Scientist: The target is a nucleotidyltransferase from a Chloroflexota bacterium, and the site is a mostly helical patch of aromatic and acidic residues. The binder is a nanobody, numbered sequentially along its chain.

Target: MTLARLRSRRDDILRIVTANGASNVRVFGSVARAGAGPESDVDLLVDLPSDCRGFDFFGVLDEMRENLRSILACEVDVLSIRGVTAEAQEVADRIRREAIPL

Starting binder: QVQLVESGGGLVQAGDSLRLACAASGITDNIKYMGWFRQAPGKEREYIARIRTIDDKTYYADSVKGRYTISRDNAKNTAYLQMNSLKPEDTANYYCAALVKRPGYRPGRFEGYWGQGTQVTVSS

Predicted starting complex, target first:
Amino acid sequence: MTLARLRSRRDDILRIVTANGASNVRVFGSVARAGAGPESDVDLLVDLPSDCRGFDFFGVLDEMRENLRSILACEVDVLSIRGVTAEAQEVADRIRREAIPL
Amino acid sequence: QVQLVESGGGLVQAGDSLRLACAASGITDNIKYMGWFRQAPGKEREYIARIRTIDDKTYYADSVKGRYTISRDNAKNTAYLQMNSLKPEDTANYYCAALVKRPGYRPGRFEGYWGQGTQVTVSS
Repeated sequence: MTLARLRSRRDDILRIVTANGASNVRVFGSVARAGAGPESDVDLLVDLPSDCRGFDFFGVLDEMRENLRSILACEVDVLSIRGVTAEAQEVADRIRREAIPL
Repeated sequence: QVQLVESGGGLVQAGDSLRLACAASGITDNIKYMGWFRQAPGKEREYIARIRTIDDKTYYADSVKGRYTISRDNAKNTAYLQMNSLKPEDTANYYCAALVKRPGYRPGRFEGYWGQGTQVTVSS
């Protein structure tokens, strides 16, 4: 999956993301760095509302992943910064720096 | 509409193993995930693991990866947490949770249910 191909599906992606209550969709990882090949995974960063907590948080992320994998026909990961532990803080900082708007 | 009852907690020594069980009852046919959280004294509740009921796919928090295994018995509507190589820092109240997705709910809408918790104490 390339950035250009991903952006051609922007409206479909935004429909799924907003239906799940998420916003501010950004791309990171190999697709954002222009290092993506045809089989590259898609890595998306989203914001979730503050009342999405606890077990619901993981359910919402998993549901977005499943729906996006279905429409994009590739591996998709969806993260939110709130789901990043203190142990992964360096990773979270890197993701924030490299993420670009869809 | 879902009740969760945990069992299997207790006092163990560092290095021991322990198996927790969570029995779900009530209207259980729409449970999408079962999972485990824990809360140590003075800390926020921490996610540990979850299992997806449709295909038994498992997910783990980094803090317990490689030491804990979640599994499920479909016939009993019961989830299990096998905890190996226990450390004193694993001492916590362990909570079972279930996430329900009823037909007709919009994407991202769930009902969450919690058990009462079972105490695990690991002494050095």

How do they meet?

Colleague: Every structure and outcome here is a computed prediction, unconfirmed by experiment. Binder Y33, F37, Y47, R50, A97 and L99 gather around target F55 and F58. Binder K32, R50, R52 and K101 form salt bridges with the target's acidic D62, E63 and E66. In the CDR3 loop, P107, G108 and F110 reach toward target A19, N20 and V60.

Scientist: The first round is P107N+G108L. Binder P107 rests on target A19, and the G108 backbone hydrogen-bonds to target N20 and E63. Gain, loss or neutral for binding?

Colleague: A predicted loss, so the start remains the parent sequence. No reliable pose emerges. Proline restricts a backbone and glycine permits unusual turns, so replacing both may distort the loop.

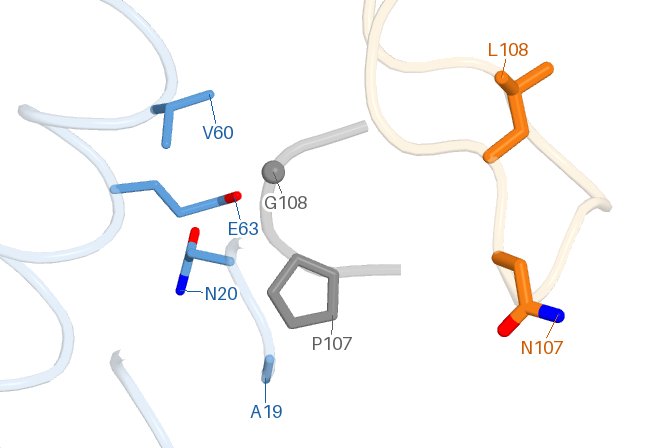
P107N+G108L overlaid on the parent pose near target A19, N20 and E63, with old side chains gray, new ones orange and target residues blue. These views use one predicted model apiece and draw its polar contacts as dashes; some don't hold up in repeat predictions, and the text doesn't count them.

Scientist: Binder Y33, in CDR1, touches target F55 and D62 and hydrogen-bonds to the latter; T58, in CDR2, has no lasting contact. What's the verdict on Y33F+T58P?

Colleague: Favorable: stronger predicted binding, and both mutations carry forward. F33 keeps the packing without the hydrogen bond, and P58 still has no stable partner. Target D62 now pairs with binder K32 and R52 instead of R50, while R52 leaves target E66 and nears R65. Removing the hydroxyl may free D62 for those charges, but either mutation could be responsible.

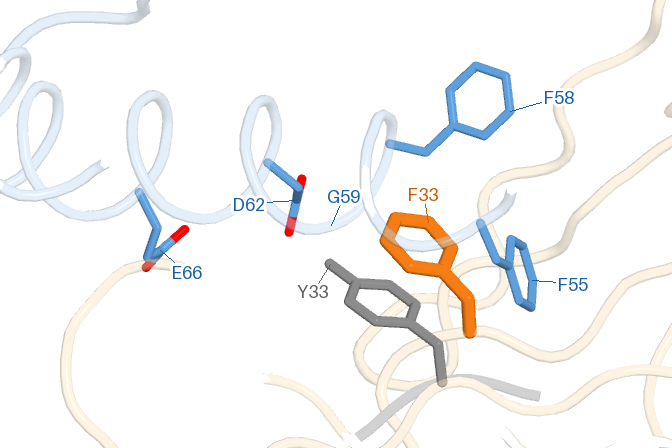
Y33F beside target F55, F58 and D62.

Scientist: The binder's D56, in CDR2, makes no consistent contact. True or false: D56G would cost some binding.

Colleague: False; predicted binding is retained, and the parent sequence stays. Glycine doesn't engage the target either, which probably explains the indifference.

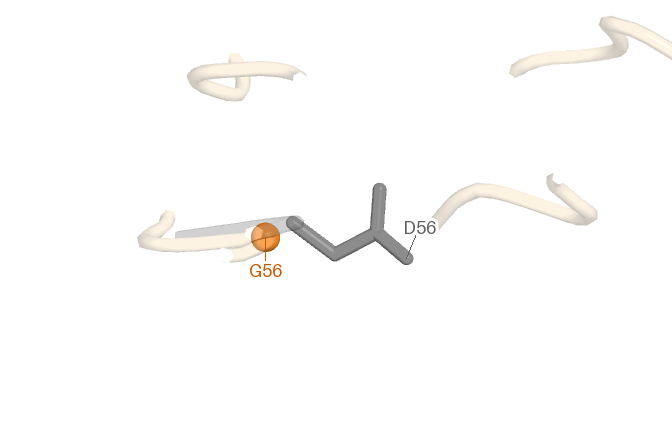
Binder D56G, with no target residue close enough to draw.

Scientist: Binder K32 pairs with target D62, and F33 lies against target F55 and D62. Does K32Y+F33Y reduce binding?

Colleague: Yes, it is predicted to. Both tyrosines touch and hydrogen-bond to D62, and Y33 also reaches target F58, but the lysine's salt bridge goes, as does the bond from binder G108 to target N20. Two hydroxyls may be awkward around one carboxylate, though this round can't separate them.

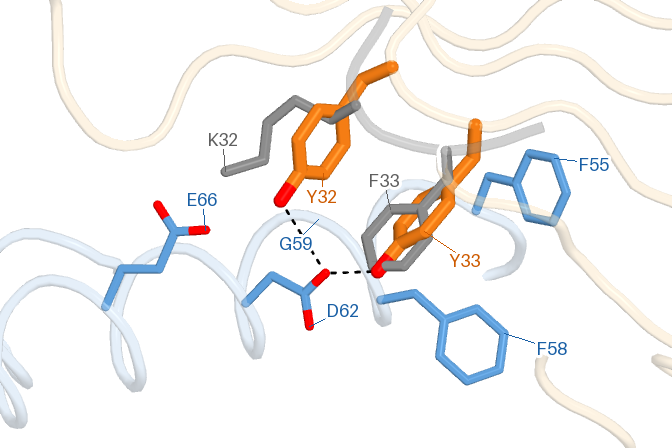
K32Y+F33Y near target F55, F58 and D62.

Scientist: Binder R52 bridges to target D62 near R65, and L99 in CDR3 covers target F55 and D56. How would you label R52F+L99P?

Colleague: A large predicted loss, with no dependable pose. One mutation removes a charge facing the acids, and the other puts a constrained proline in place of a packing leucine. Either could do the damage.

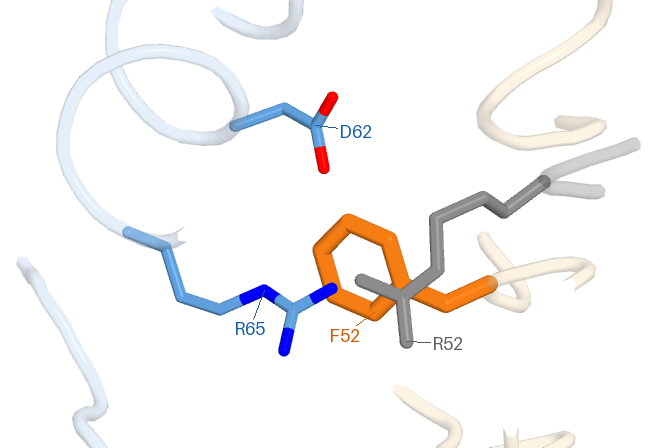
R52F near target D62 and R65.

Scientist: Binder A98 only grazes target F55, while G108 makes its backbone bonds to target N20 and E63. What's the verdict on A98I+G108P?

Colleague: Unfavorable: weaker modelled binding. I98 remains marginal. P108 leans on N20 without either hydrogen bond, and binder P107 and F110 lose target A19 and E63, respectively. Proline has no backbone NH to donate, which may outweigh gains elsewhere, including a salt bridge from binder K32 to E63.

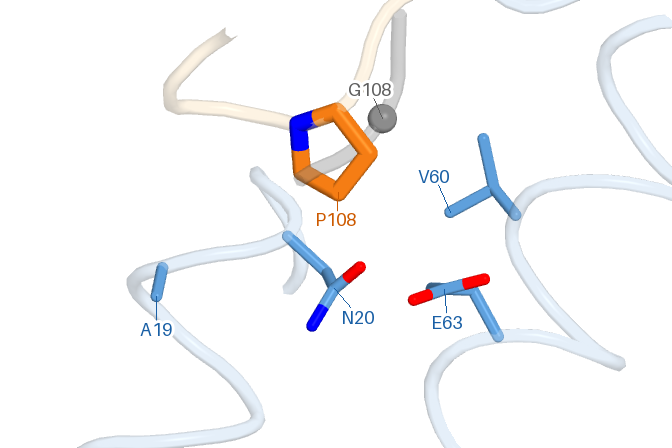
G108P near target A19, N20 and E63.

Scientist: Binder F110 sits against target G59, V60 and E63. True or false: F110W would cost binding.

Colleague: True, much of the predicted binding is lost, and the binder can't be placed with confidence. Target G59, lacking a side chain, probably leaves a shallow space that fits a phenyl ring better than a bulky indole.

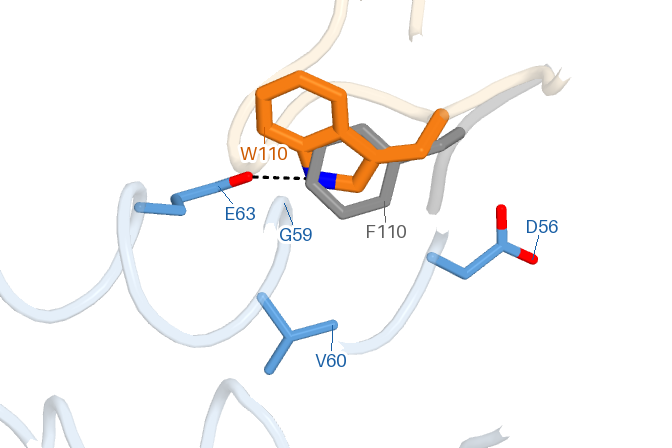
F110W beside target G59, V60 and E63.

Scientist: Binder R52 pairs with target D62, and P107 now touches target A19 and N20. Does R52K+P107G reduce binding?

Colleague: Yes, sharply in the prediction, leaving no trustworthy pose. Lysine preserves the charge, whereas glycine loosens a backbone that proline held, so I suspect P107G, though it isn't tested alone.

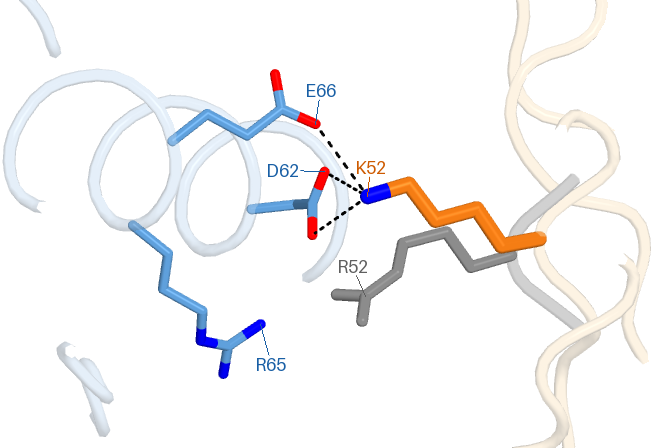
R52K near target D62, R65 and E66.

Scientist: Binder K32 and F33 both meet target D62, and F33 also meets target F55. Is K32Y+F33E a gain, a loss or neutral?

Colleague: A large computed loss, without a reliable pose. Glutamate would replace an aromatic contact with a negative charge beside D62, a likely source of repulsion.

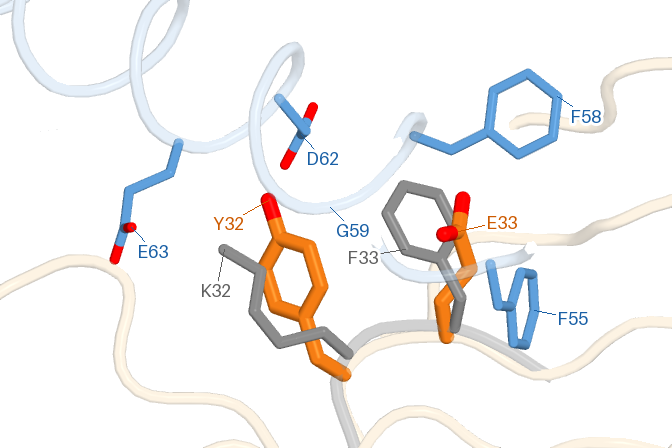
K32Y+F33E overlaid on the parent pose near target F55, F58 and D62.

Scientist: Binder I31, in CDR1, has no regular target partner, while F33 lies on target F55 and D62. Your verdict on I31L+F33Y?

Colleague: Unfavorable: far weaker predicted binding. The placement is too uncertain for contacts to explain it. Tyrosine at 33 again accompanies a loss, but I31 might also support the loop's shape.

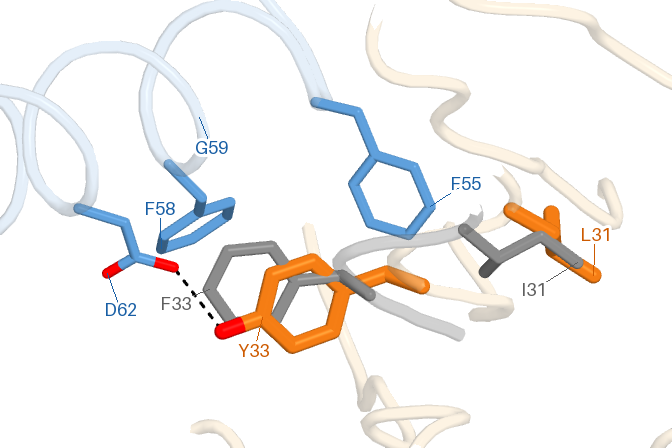
I31L+F33Y near target F55, F58 and D62.

Scientist: Binder P107 contacts target A19 and N20, and G108 bonds to target N20 and E63. True or false: P107V+G108D would cost binding.

Colleague: True, a great deal is predicted to go, and no convincing pose remains. The turn may again be disrupted, and aspartate would bring a negative charge near target E63.

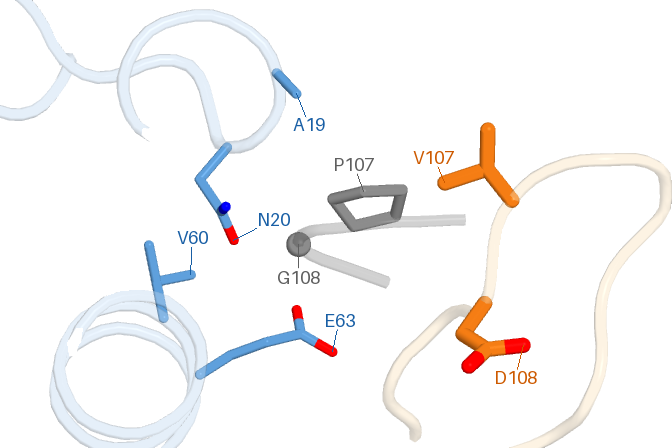
P107V+G108D overlaid on the parent pose near target A19, N20 and E63.

Scientist: Binder K32 has its salt bridge to target D62. Does K32Y alone reduce binding?

Colleague: No, it increases predicted binding and joins the parent sequence. Y32 both hydrogen-bonds to D62 and packs against it, while binder F33 gains target F58 and G59. The ring seems to seat CDR1 more closely than lysine does. This also points to position 33 as the trouble in both earlier pairs containing K32Y.

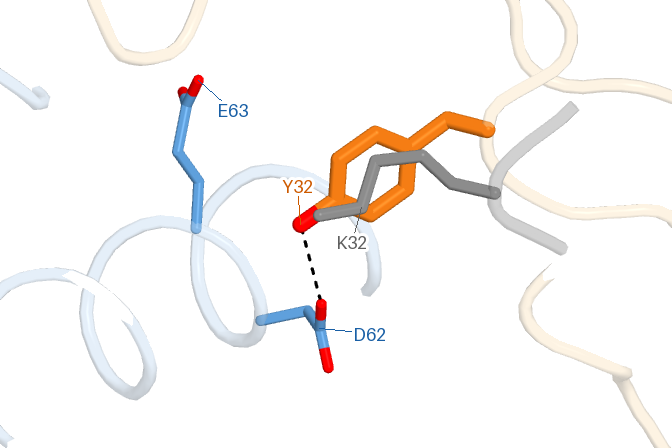
K32Y beside target D62 and E63.

Scientist: Binder D56 still lacks a steady partner. How would you label D56N?

Colleague: Neutral in the prediction, so it isn't kept. Asparagine makes no lasting contact either. As with glycine, removing this charge seems to matter little.

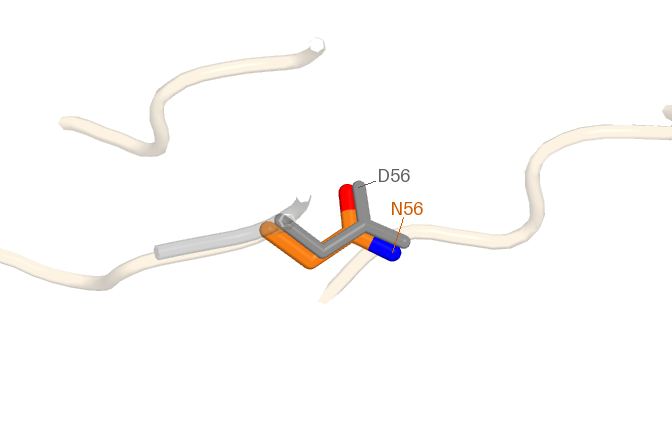
Binder D56N, with no target residue near enough to show.

Scientist: Binder P107 rests against target A19 and N20. What's the verdict on P107H?

Colleague: Unfavorable: much weaker computed binding. Histidine keeps both contacts and adds target E63, but binder G108 loses its bond to N20. Proline's value probably lies in positioning the neighboring backbone, which extra side-chain contact doesn't replace.

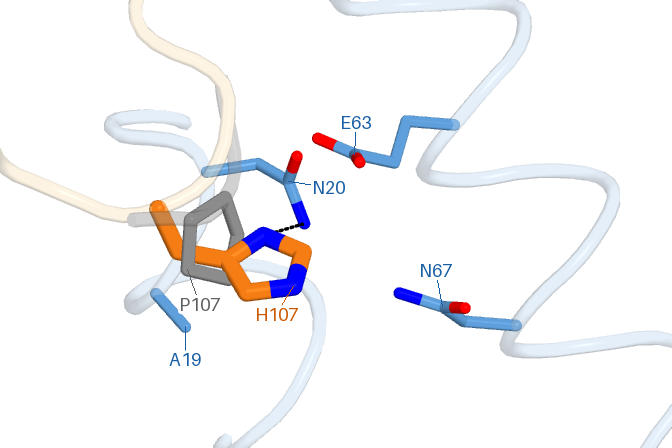
P107H among target A19, N20, E63 and N67.

Scientist: Binder Y32 gives target D62 both packing and a hydrogen bond. True or false: Y32Q would cost binding.

Colleague: True, predicted binding falls steeply. Q32 holds no stable contact, and binder F33 loses target G59. Glutamine can hydrogen-bond, but apparently lacks the reach and rigid surface that tyrosine offers.

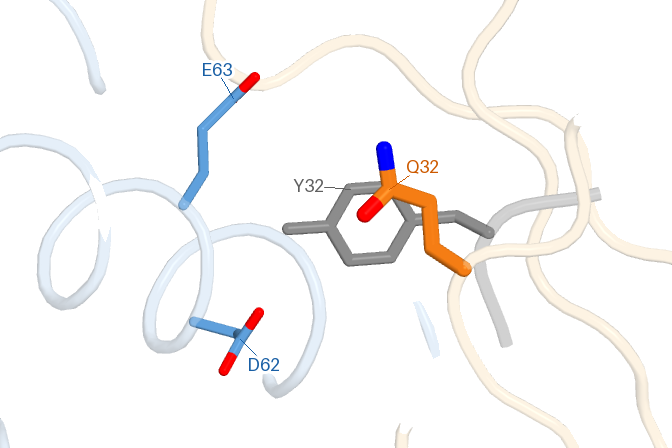
Y32Q near target D62 and E63.

Scientist: Binder F110 covers target G59, V60 and E63. Does F110Y reduce binding?

Colleague: Yes, the predicted reduction is large. Y110 hydrogen-bonds to E63 and the G59 backbone, but no longer packs against V60 or E63, and binder P107 loses target A19 and N20. Accommodating the hydroxyl probably displaces the loop, costing more than the new bonds repay.

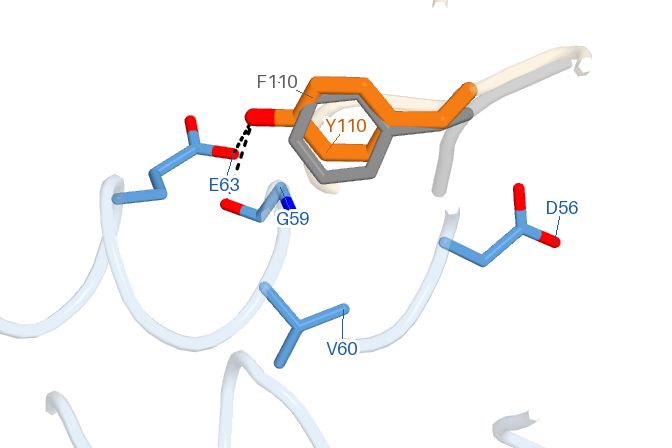
F110Y beside target G59, V60 and E63.

Scientist: Binder Y32 holds target D62, and L99 touches target F55 and D56. Gain, loss or neutral for Y32N+L99W?

Colleague: A heavy predicted loss, with no credible pose. Asparagine may be too short to replace tyrosine, and tryptophan may crowd F55; their shares are unknown.

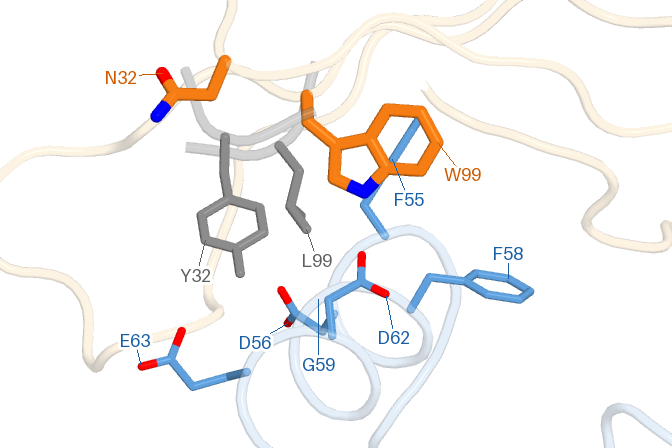
Y32N+L99W near target F55, D56 and D62.

Scientist: Binder R52 now bridges target D62 and E66, close to target R69. G112, in CDR3, has no consistent contact. What's the verdict on R52K+G112A?

Colleague: Favorable: stronger predicted binding, and both enter the parent sequence. K52 keeps both salt bridges and also packs against D62. It sits near target R65 instead of R69, while binder R50 is no longer close to R65. A112 just brushes target F55 and D56. Lysine may fit the acids better, or alanine may steady CDR3; neither is isolated.

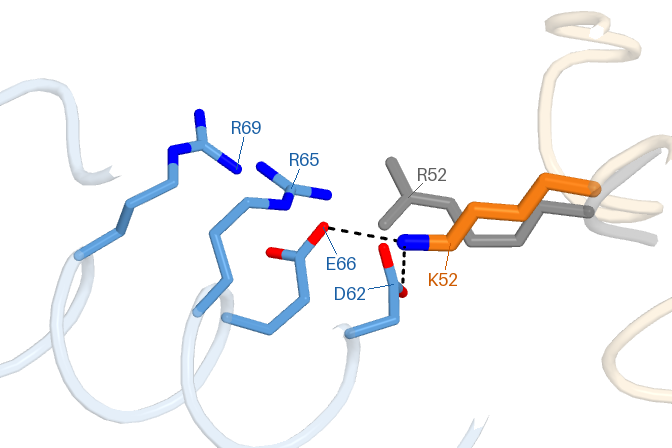
R52K among target D62, R65, E66 and R69.

Scientist: Binder F33 contacts target F55, F58, G59 and D62, while K57 in CDR2 has no firm partner. True or false: F33E+K57A would cost binding.

Colleague: True, predicted binding drops, and the parent sequence stands. A57 finds no partner. E33 keeps only F55 and D62, placing its charge beside that acid. D62 loses its hydrogen bond to binder Y32 and its salt bridge to K52, though it gains one to R50. Repulsion and reduced packing are the likely causes.

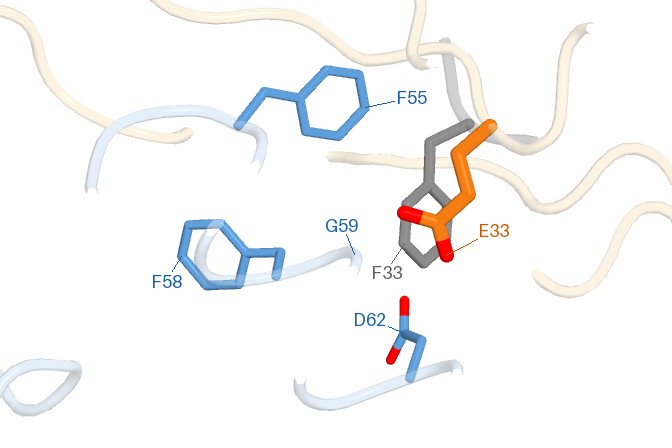
F33E beside target F55, F58, G59 and D62.

Scientist: Which design comes out best overall?

Colleague: The one carrying K32Y+Y33F+R52K+T58P+G112A. It is predicted to bind far better than the start, with a confidently modelled interface.

Final binder: QVQLVESGGGLVQAGDSLRLACAASGITDNIYFMGWFRQAPGKEREYIARIKTIDDKPYYADSVKGRYTISRDNAKNTAYLQMNSLKPEDTANYYCAALVKRPGYRPGRFEAYWGQGTQVTVSS

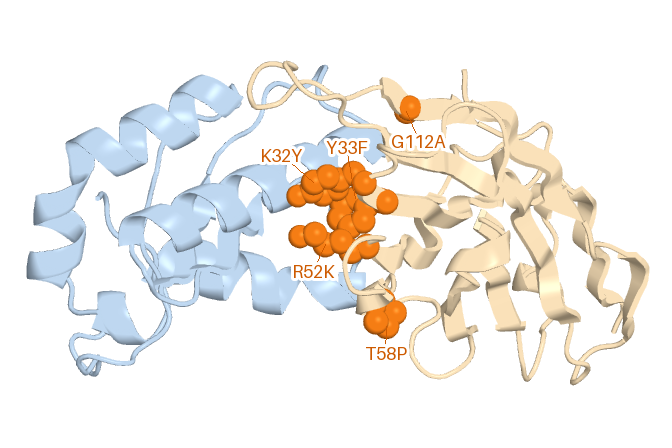
The final complex, with the target pale blue, the binder pale orange and side chains differing from the start as orange spheres.

Scientist: So what does this target want from a binder?

Colleague: The predictions favor close packing around target F55 and F58, supplied by binder F33, F37, Y47, R50, A97 and L99, though of these only 33 and 99 are varied. For the target's acids, they favor tyrosine at binder 32 against D62 and a positive side chain at 52 between D62 and E66, while the unchanged K101 pairs with E63. In CDR3 they favor P107 and G108, presenting the backbone to target N20 and E63, and phenylalanine at 110 over target G59 and V60.

Binder position 56 tolerates both replacements tried. The predictions argue against a hydroxyl or an acid at 33, smaller amide side chains at 32, extra bulk or polarity at 110, and disturbing the proline-glycine pair, even when a replacement adds contacts of its own.